# Side-chain substitutions in a nanobody against a phosphotransferase system EIIB protein

The target was the phosphotransferase system EIIB component type 2/3 domain-containing protein from Erysipelotrichaceae, possibly a single domain of it.

Target sequence: MKTIEIRFVCMGGVHATIFKEKLQSLMKDKERCIIKMCSPQDVIPCDLIVLLPMLAYRKKDLEKFVRKNEYIIPLDHYIYSSLQPDLFLSNLEILVDDILHSALT

Starting nanobody, numbered sequentially along the chain: QVQLVESGGGLVQAGGSLRLSCAASGSVSRINAAGWYRQAPGKQRELVAVITSRGRTKYADSVEGRSTISSDNAKNTVYLQLSSLKPEDTAVYYCNALITTPDDRYGIYLYWGQGTQVTVSS

Co-folded model of the target and the binder:
Amino acid sequence: MKTIEIRFVCMGGVHATIFKEKLQSLMKDKERCIIKMCSPQDVIPCDLIVLLPMLAYRKKDLEKFVRKNEYIIPLDHYIYSSLQPDLFLSNLEILVDDILHSALT
Amino acid sequence: QVQLVESGGGLVQAGGSLRLSCAASGSVSRINAAGWYRQAPGKQRELVAVITSRGRTKYADSVEGRSTISSDNAKNTVYLQLSSLKPEDTAVYYCNALITTPDDRYGIYLYWGQGTQVTVSS
């Protein structure tokens, strides 16, 4: 089964963990989308990076780890600070689905 | 630099239709994914529909069969057609989009519009 590997790039901590756990609990298709937390220095090649707003300065360093035709999403300050992943979730899910269809063709 | 501007809201009678537009201004290379959300008084903002640049769509159950999301990539505009409108569809409608700009081809950034009011009278 083909899966999309998403790296949730953060420095850890309670706020980042709560956000990631809320996002993961709202994801409907956990079998096709794997979200893993990691620090910027531990990133390995992946399909998509979700980058916390305080780490935006690391974006250029991380571009080499996303696969061809895939992206880095710098997370919106308001969505992250307010712990509202549901405002981002549907855009992420449909984008993941689109990436999966692109990879099959 | 990039702004999303919603239009097409207004007062409509139940059973009527509206077409909402969300235009992205500024330098846009690609709208990777866009969505329409709505927030009724006293409620949380909820999904209405999302679309990708390849044309994949998803709709909330509450509007399925009564709504169509579409895009015109040449105009950097996303549309939401609502039909068979009900008073419970009354809300502020917001668009958002994950956008790639020419000066940062590896990033996709989330933008929100300011919202447009839809009021459905009985």

All structures and binding changes described here were predicted by computation, and none was measured.

Step 1. The substitution K58R changed a CDR2 lysine that lay near a like charge, the target's K28. Swapping in arginine was predicted to make the nanobody a stronger binder. R58 remained near K28, now resting against it, and formed a salt bridge with the target's E93. Its longer reach probably gave the positive charge an acidic partner that lysine had lacked. This design became the baseline.

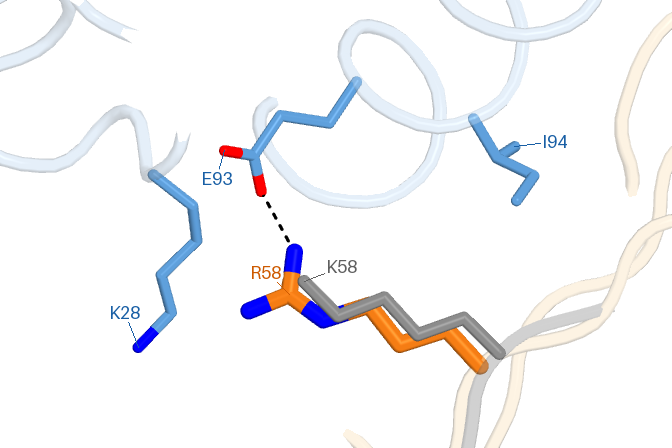
K58R, with the old side chain in gray, the new one in orange and target residues K28, E93 and I94 in blue. In every panel, a dashed line is a polar contact in that particular model; the discussion ignores those that don't recur across predictions.

Step 2. Y106D replaced a CDR3 tyrosine that lay against the target's E63 and V66 and made a backbone-to-backbone hydrogen bond with its I72. Predicted affinity fell far below that of the baseline. D106 kept none of these contacts and only grazed the target's K59, while the binder's D104 lost its salt bridge to that lysine. A short, negative side chain was probably a poor match for a surface bearing E63. The tyrosine stayed.

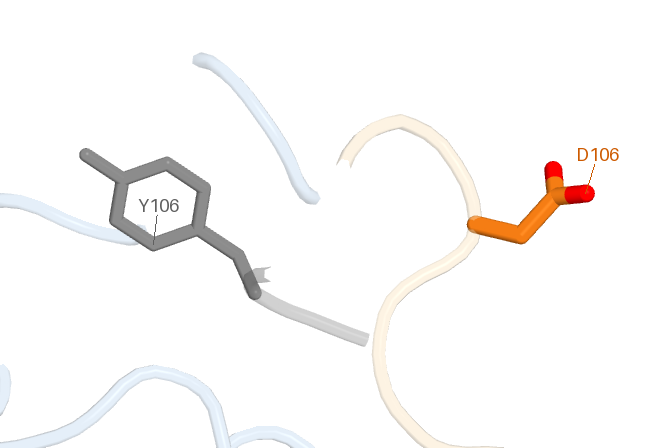
Y106D, with the old binder laid onto the new pose and no target residue near enough to draw.

Step 3. S53Q lengthened a CDR2 serine that had no consistent contact with the target. When it was modeled, the stability of the complex was essentially unaffected. Glutamine found no lasting partner either, so the extra length apparently had nothing to offer. Serine was retained.

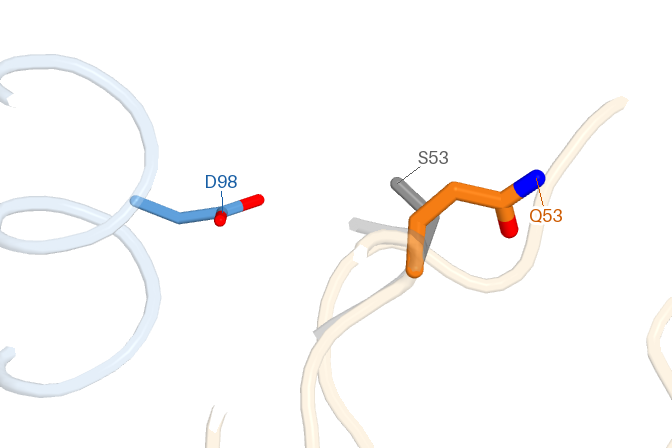
S53Q, shown with target residue D98.

Step 4. Y109L exchanged a CDR3 tyrosine that rested on the target's P74. Swapping in leucine gave a much weaker predicted binder. L109 still touched P74, so the contacts alone did not explain the drop. Aromatic rings often stack well on proline, and a branched aliphatic group may have been a poor replacement for that flat face. The baseline was unchanged.

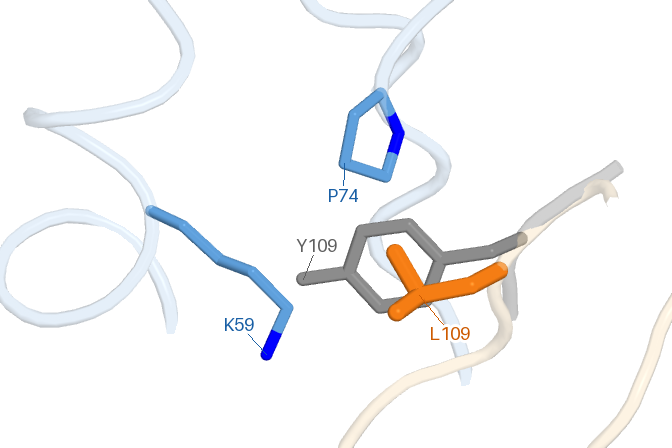
Y109L, shown with target residues K59 and P74.

Step 5. V50K put a lysine in place of a CDR2 valine that sat against the target's helical residues S90 and I94. Computed affinity stood far below the baseline's. K50 touched both residues and hydrogen-bonded to the S90 backbone, but the binder lost its hydrogen bonds from Y37 to N91 and from T52 to D98, along with the contact between L47 and S90. The long, charged side chain probably disturbed a close fit against the helix. Valine was kept.

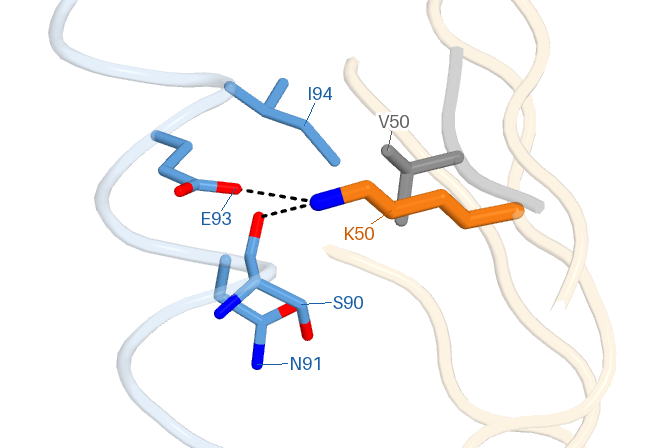
V50K, shown with target residues S90, N91, E93 and I94.

Step 6. T52S removed a methyl group from a CDR2 threonine that touched the target's I94 and D98 and hydrogen-bonded to the latter. In the model, the complex was stabilized. S52 kept the I94 contact and the hydrogen bond, and D98 gained further hydrogen bonds from the binder's S53 side chain and the backbones of S53 and R54. The smaller residue probably let the loop settle around the carboxylate. T52S joined K58R in the baseline.

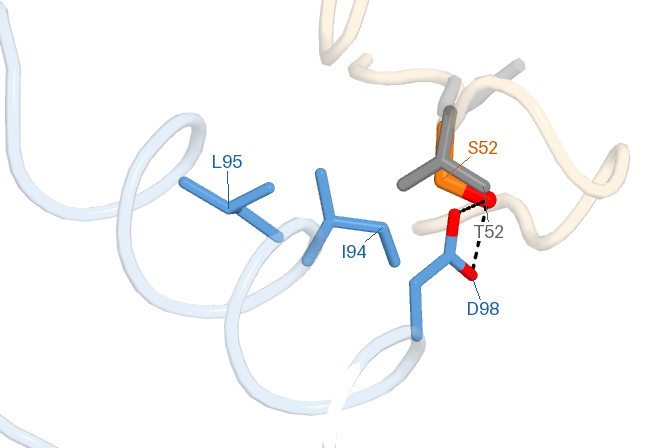
T52S, shown with target residues I94, L95 and D98.

Step 7. I108L altered a CDR3 isoleucine that lay on the target's strand residues Y71 and I73 and made a backbone hydrogen bond with I72. Swapping in leucine was predicted to strengthen binding. L108 preserved all of this and also reached the target's L95. Elsewhere, the binder's N32 gained a hydrogen bond to Y71, T100 came against the same ring, and the A33 backbone bonded to N91. Moving the branch one carbon outward apparently suited the hydrophobic patch between strand and helix. I108L was carried forward.

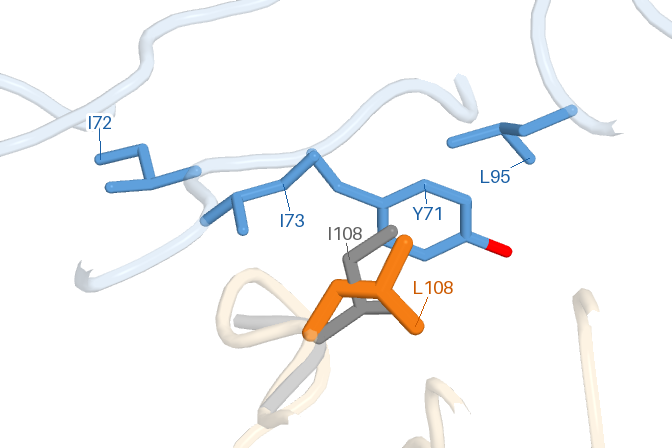
I108L, shown with target residues Y71, I72, I73 and L95.

Step 8. D104M replaced a CDR3 aspartate that formed a salt bridge with the target's K59 but also lay near its negatively charged E63. Predicted affinity dropped below that of the baseline. Methionine only brushed K59, and the binder's N32 and T100 lost their contacts with Y71. The salt bridge was probably worth more than any relief from repulsion by E63. Aspartate remained.

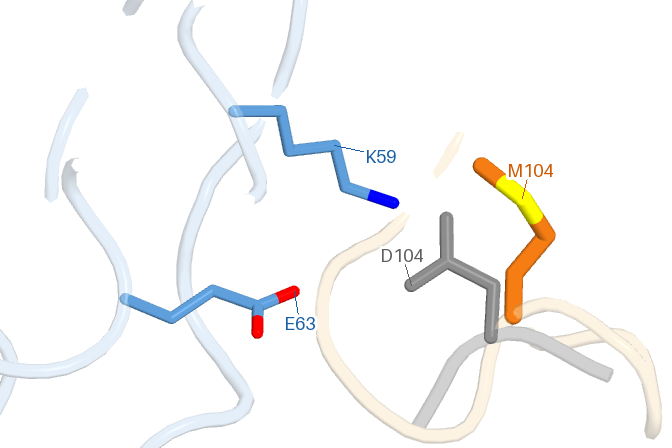
D104M, shown with target residues K59 and E63.

Step 9. L98Q introduced an amide at a CDR3 leucine that rested against the target's N91. When it was modeled, the complex was destabilized. Q98 made only marginal contact with the target's I73, F88, N91 and L95, and the binder's A33 lost its hold on N91. These surroundings were mostly nonpolar and likely favored leucine over a polar group. The substitution was dropped.

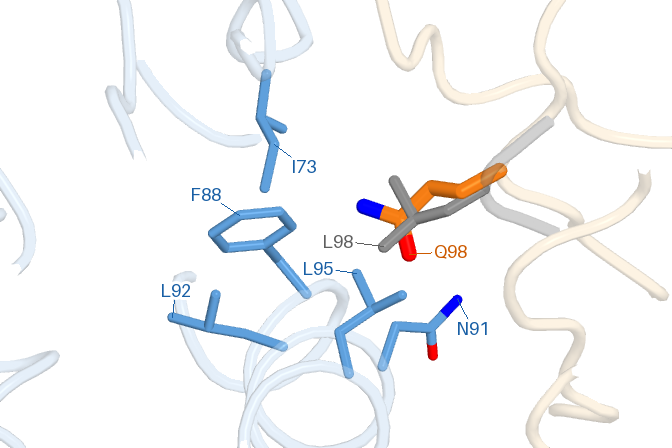
L98Q, shown with target residues I73, F88, N91, L92 and L95.

Step 10. I51V shortened a CDR2 isoleucine that had only glancing contact with the target's I94. Swapping in valine left an about equally good binder, by prediction. V51 was just as peripheral, which suggested that the missing carbon had contributed little to the interface. The baseline kept isoleucine.

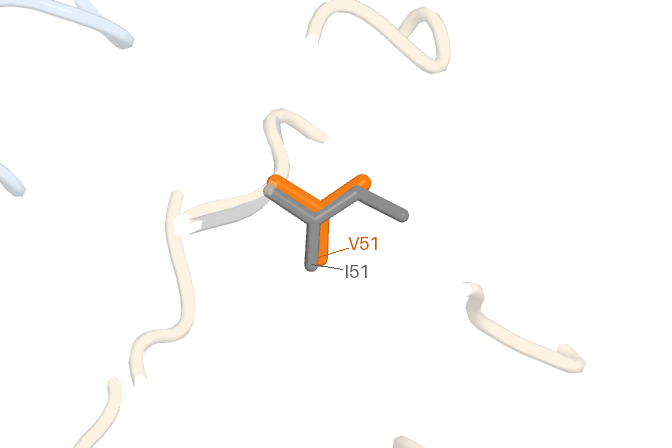
I51V, with no target residue near enough to draw.

Step 11. L98T placed a threonine at the CDR3 leucine beside the target's N91. Computed affinity stood far below the baseline's. T98 touched N91 and hydrogen-bonded to it, but the binder's Y37 and A33 lost their own bonds to N91, and N32 lost its bond to Y71. As with glutamine, a polar residue seemed unable to replace leucine's nonpolar bulk, and one new hydrogen bond came at the expense of established ones. Leucine stayed.

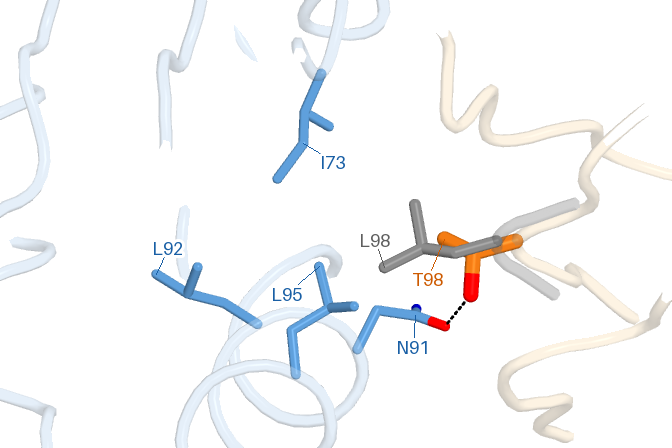
L98T, shown with target residues I73, N91, L92 and L95.

Step 12. A34Y put a large ring on a CDR1 alanine that only skimmed the target's N91. The modeled complex was about as stable as the baseline. Y34 engaged N91 no more closely, and a few binder contacts disappeared, including those of the A33 backbone with N91 and of L108 with L95. The contacts did not explain why these losses cost so little. Alanine was retained.

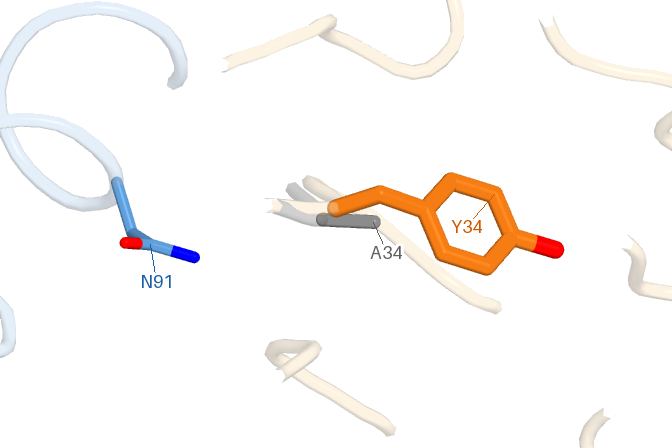
A34Y, shown with target residue N91.

Step 13. Y106R substituted arginine for the CDR3 tyrosine that lay on the target's E63 and V66 and paired through its backbone with I72. Swapping it in was predicted to leave binding about as strong as before. R106 kept the E63 contact and the backbone pairing, and added hydrogen bonds to the backbones of the target's V66, R67 and E70. Set beside Y106D, this suggested that the position needed a large side chain compatible with E63, though not necessarily a ring. The baseline kept tyrosine.

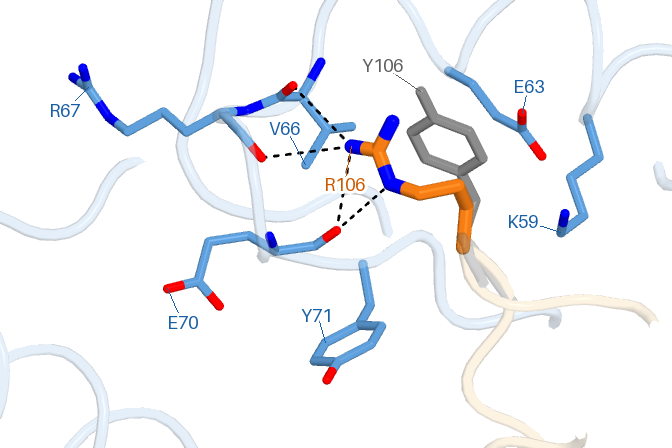
Y106R, shown with target residues K59, E63, V66, R67, E70 and Y71.

Step 14. V50Y enlarged the CDR2 valine, which in this baseline touched the target's S90, N91 and I94. Predicted affinity fell far below the baseline's. Y50 retained S90 and I94 but lost N91, while the binder's A33 also parted from N91 and N32 lost its bond to Y71. Lysine and tyrosine differ greatly in chemistry, so their shared bulk was the likeliest problem. Valine was kept.

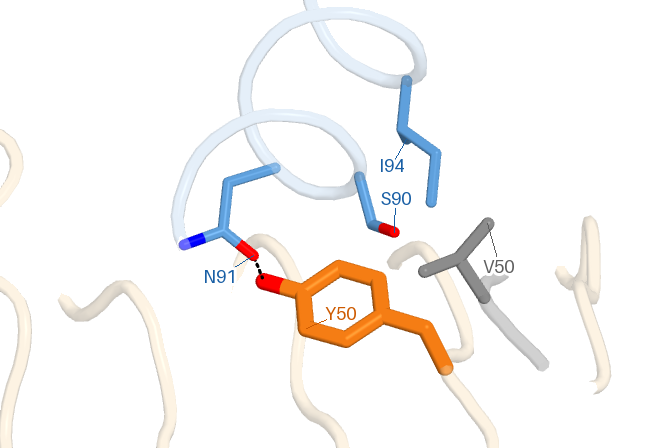
V50Y, shown with target residues S90, N91 and I94.

Step 15. R56N shortened and neutralized a CDR2 arginine that lay along the target's I94, D97 and H101 and hydrogen-bonded to the histidine. When it was modeled, the complex was little affected. N56 kept the I94 contact and bonded to the target's D98, while the binder's R54 took up a hydrogen bond to H101. This exchange of polar partners probably offset the losses. Arginine remained in the baseline.

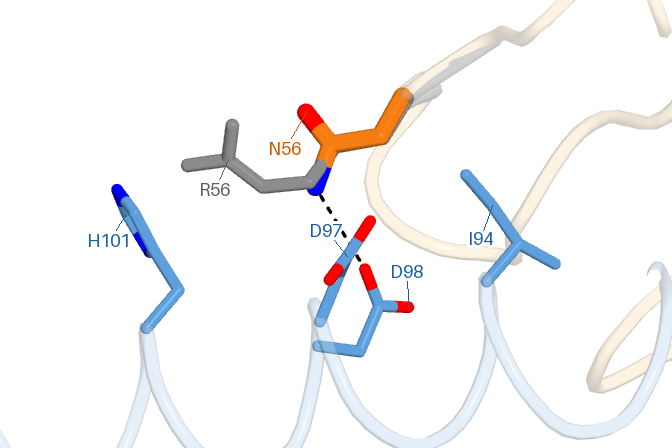
R56N, shown with target residues I94, D97, D98 and H101.

Step 16. T100S trimmed a CDR3 threonine that leaned on the target's Y71. Swapping in serine gave a binder of about equal predicted strength. S100 only brushed Y71, and the binder's V50 and Y106 lost contact with N91 and V66, respectively. These contacts apparently mattered little. Threonine was retained.

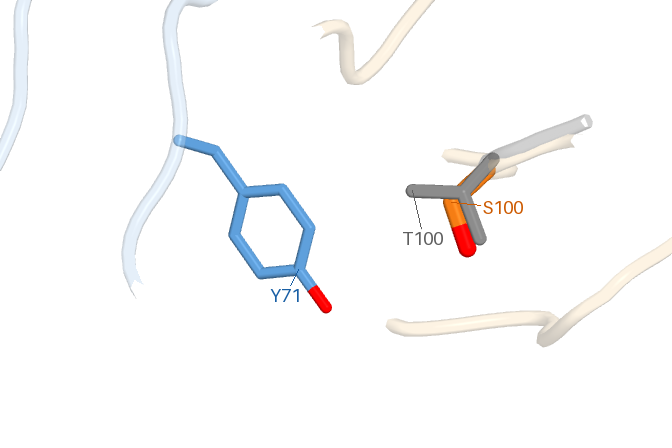
T100S, shown with target residue Y71.

The best design was the baseline reached in step 7, carrying T52S, K58R and I108L. It was predicted to bind far better than the starting nanobody, and its interface was modeled with confidence.

Final sequence: QVQLVESGGGLVQAGGSLRLSCAASGSVSRINAAGWYRQAPGKQRELVAVISSRGRTRYADSVEGRSTISSDNAKNTVYLQLSSLKPEDTAVYYCNALITTPDDRYGLYLYWGQGTQVTVSS

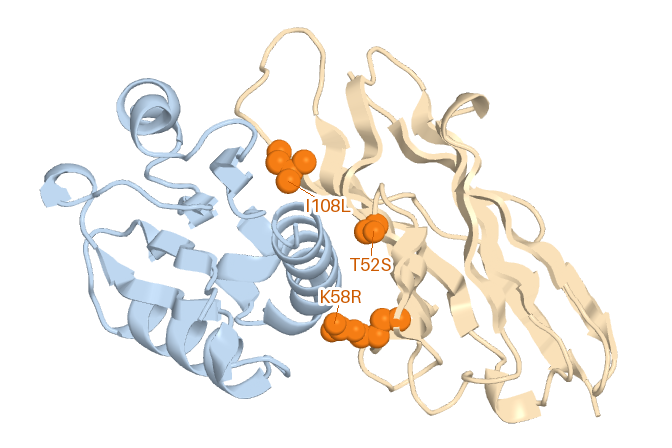
The final complex, with the target in pale blue, the binder in pale orange and the side chains that differ from the start as orange spheres.

The predictions favored a binder that held two neighboring surfaces of the target. Along the helical face from L87 to S102, they favored a compact valine at binder position 50, a small hydroxyl residue at 52 beside D98, and an arginine at 58 able to reach E93. The target's N91 was held by hydrogen bonds from the binder's A33, Y37 and N96, with nonpolar leucine preferred beside it at binder position 98.

Along the target's Y71 to P74 strand, the predictions favored CDR3 backbone bonds to I72, leucine at 108 reaching toward L95, and tyrosine at 109 over P74. They also favored aspartate at 104 paired with K59, and either tyrosine or arginine at 106. Binder positions 34, 51, 56 and 100 tolerated the one substitution tried at each, as did 53 before it began bonding to D98. The changes to avoid, by these predictions, were bulk at 50, polar residues at 98, loss of the acid at 104, a short acidic residue at 106 and loss of the ring at 109.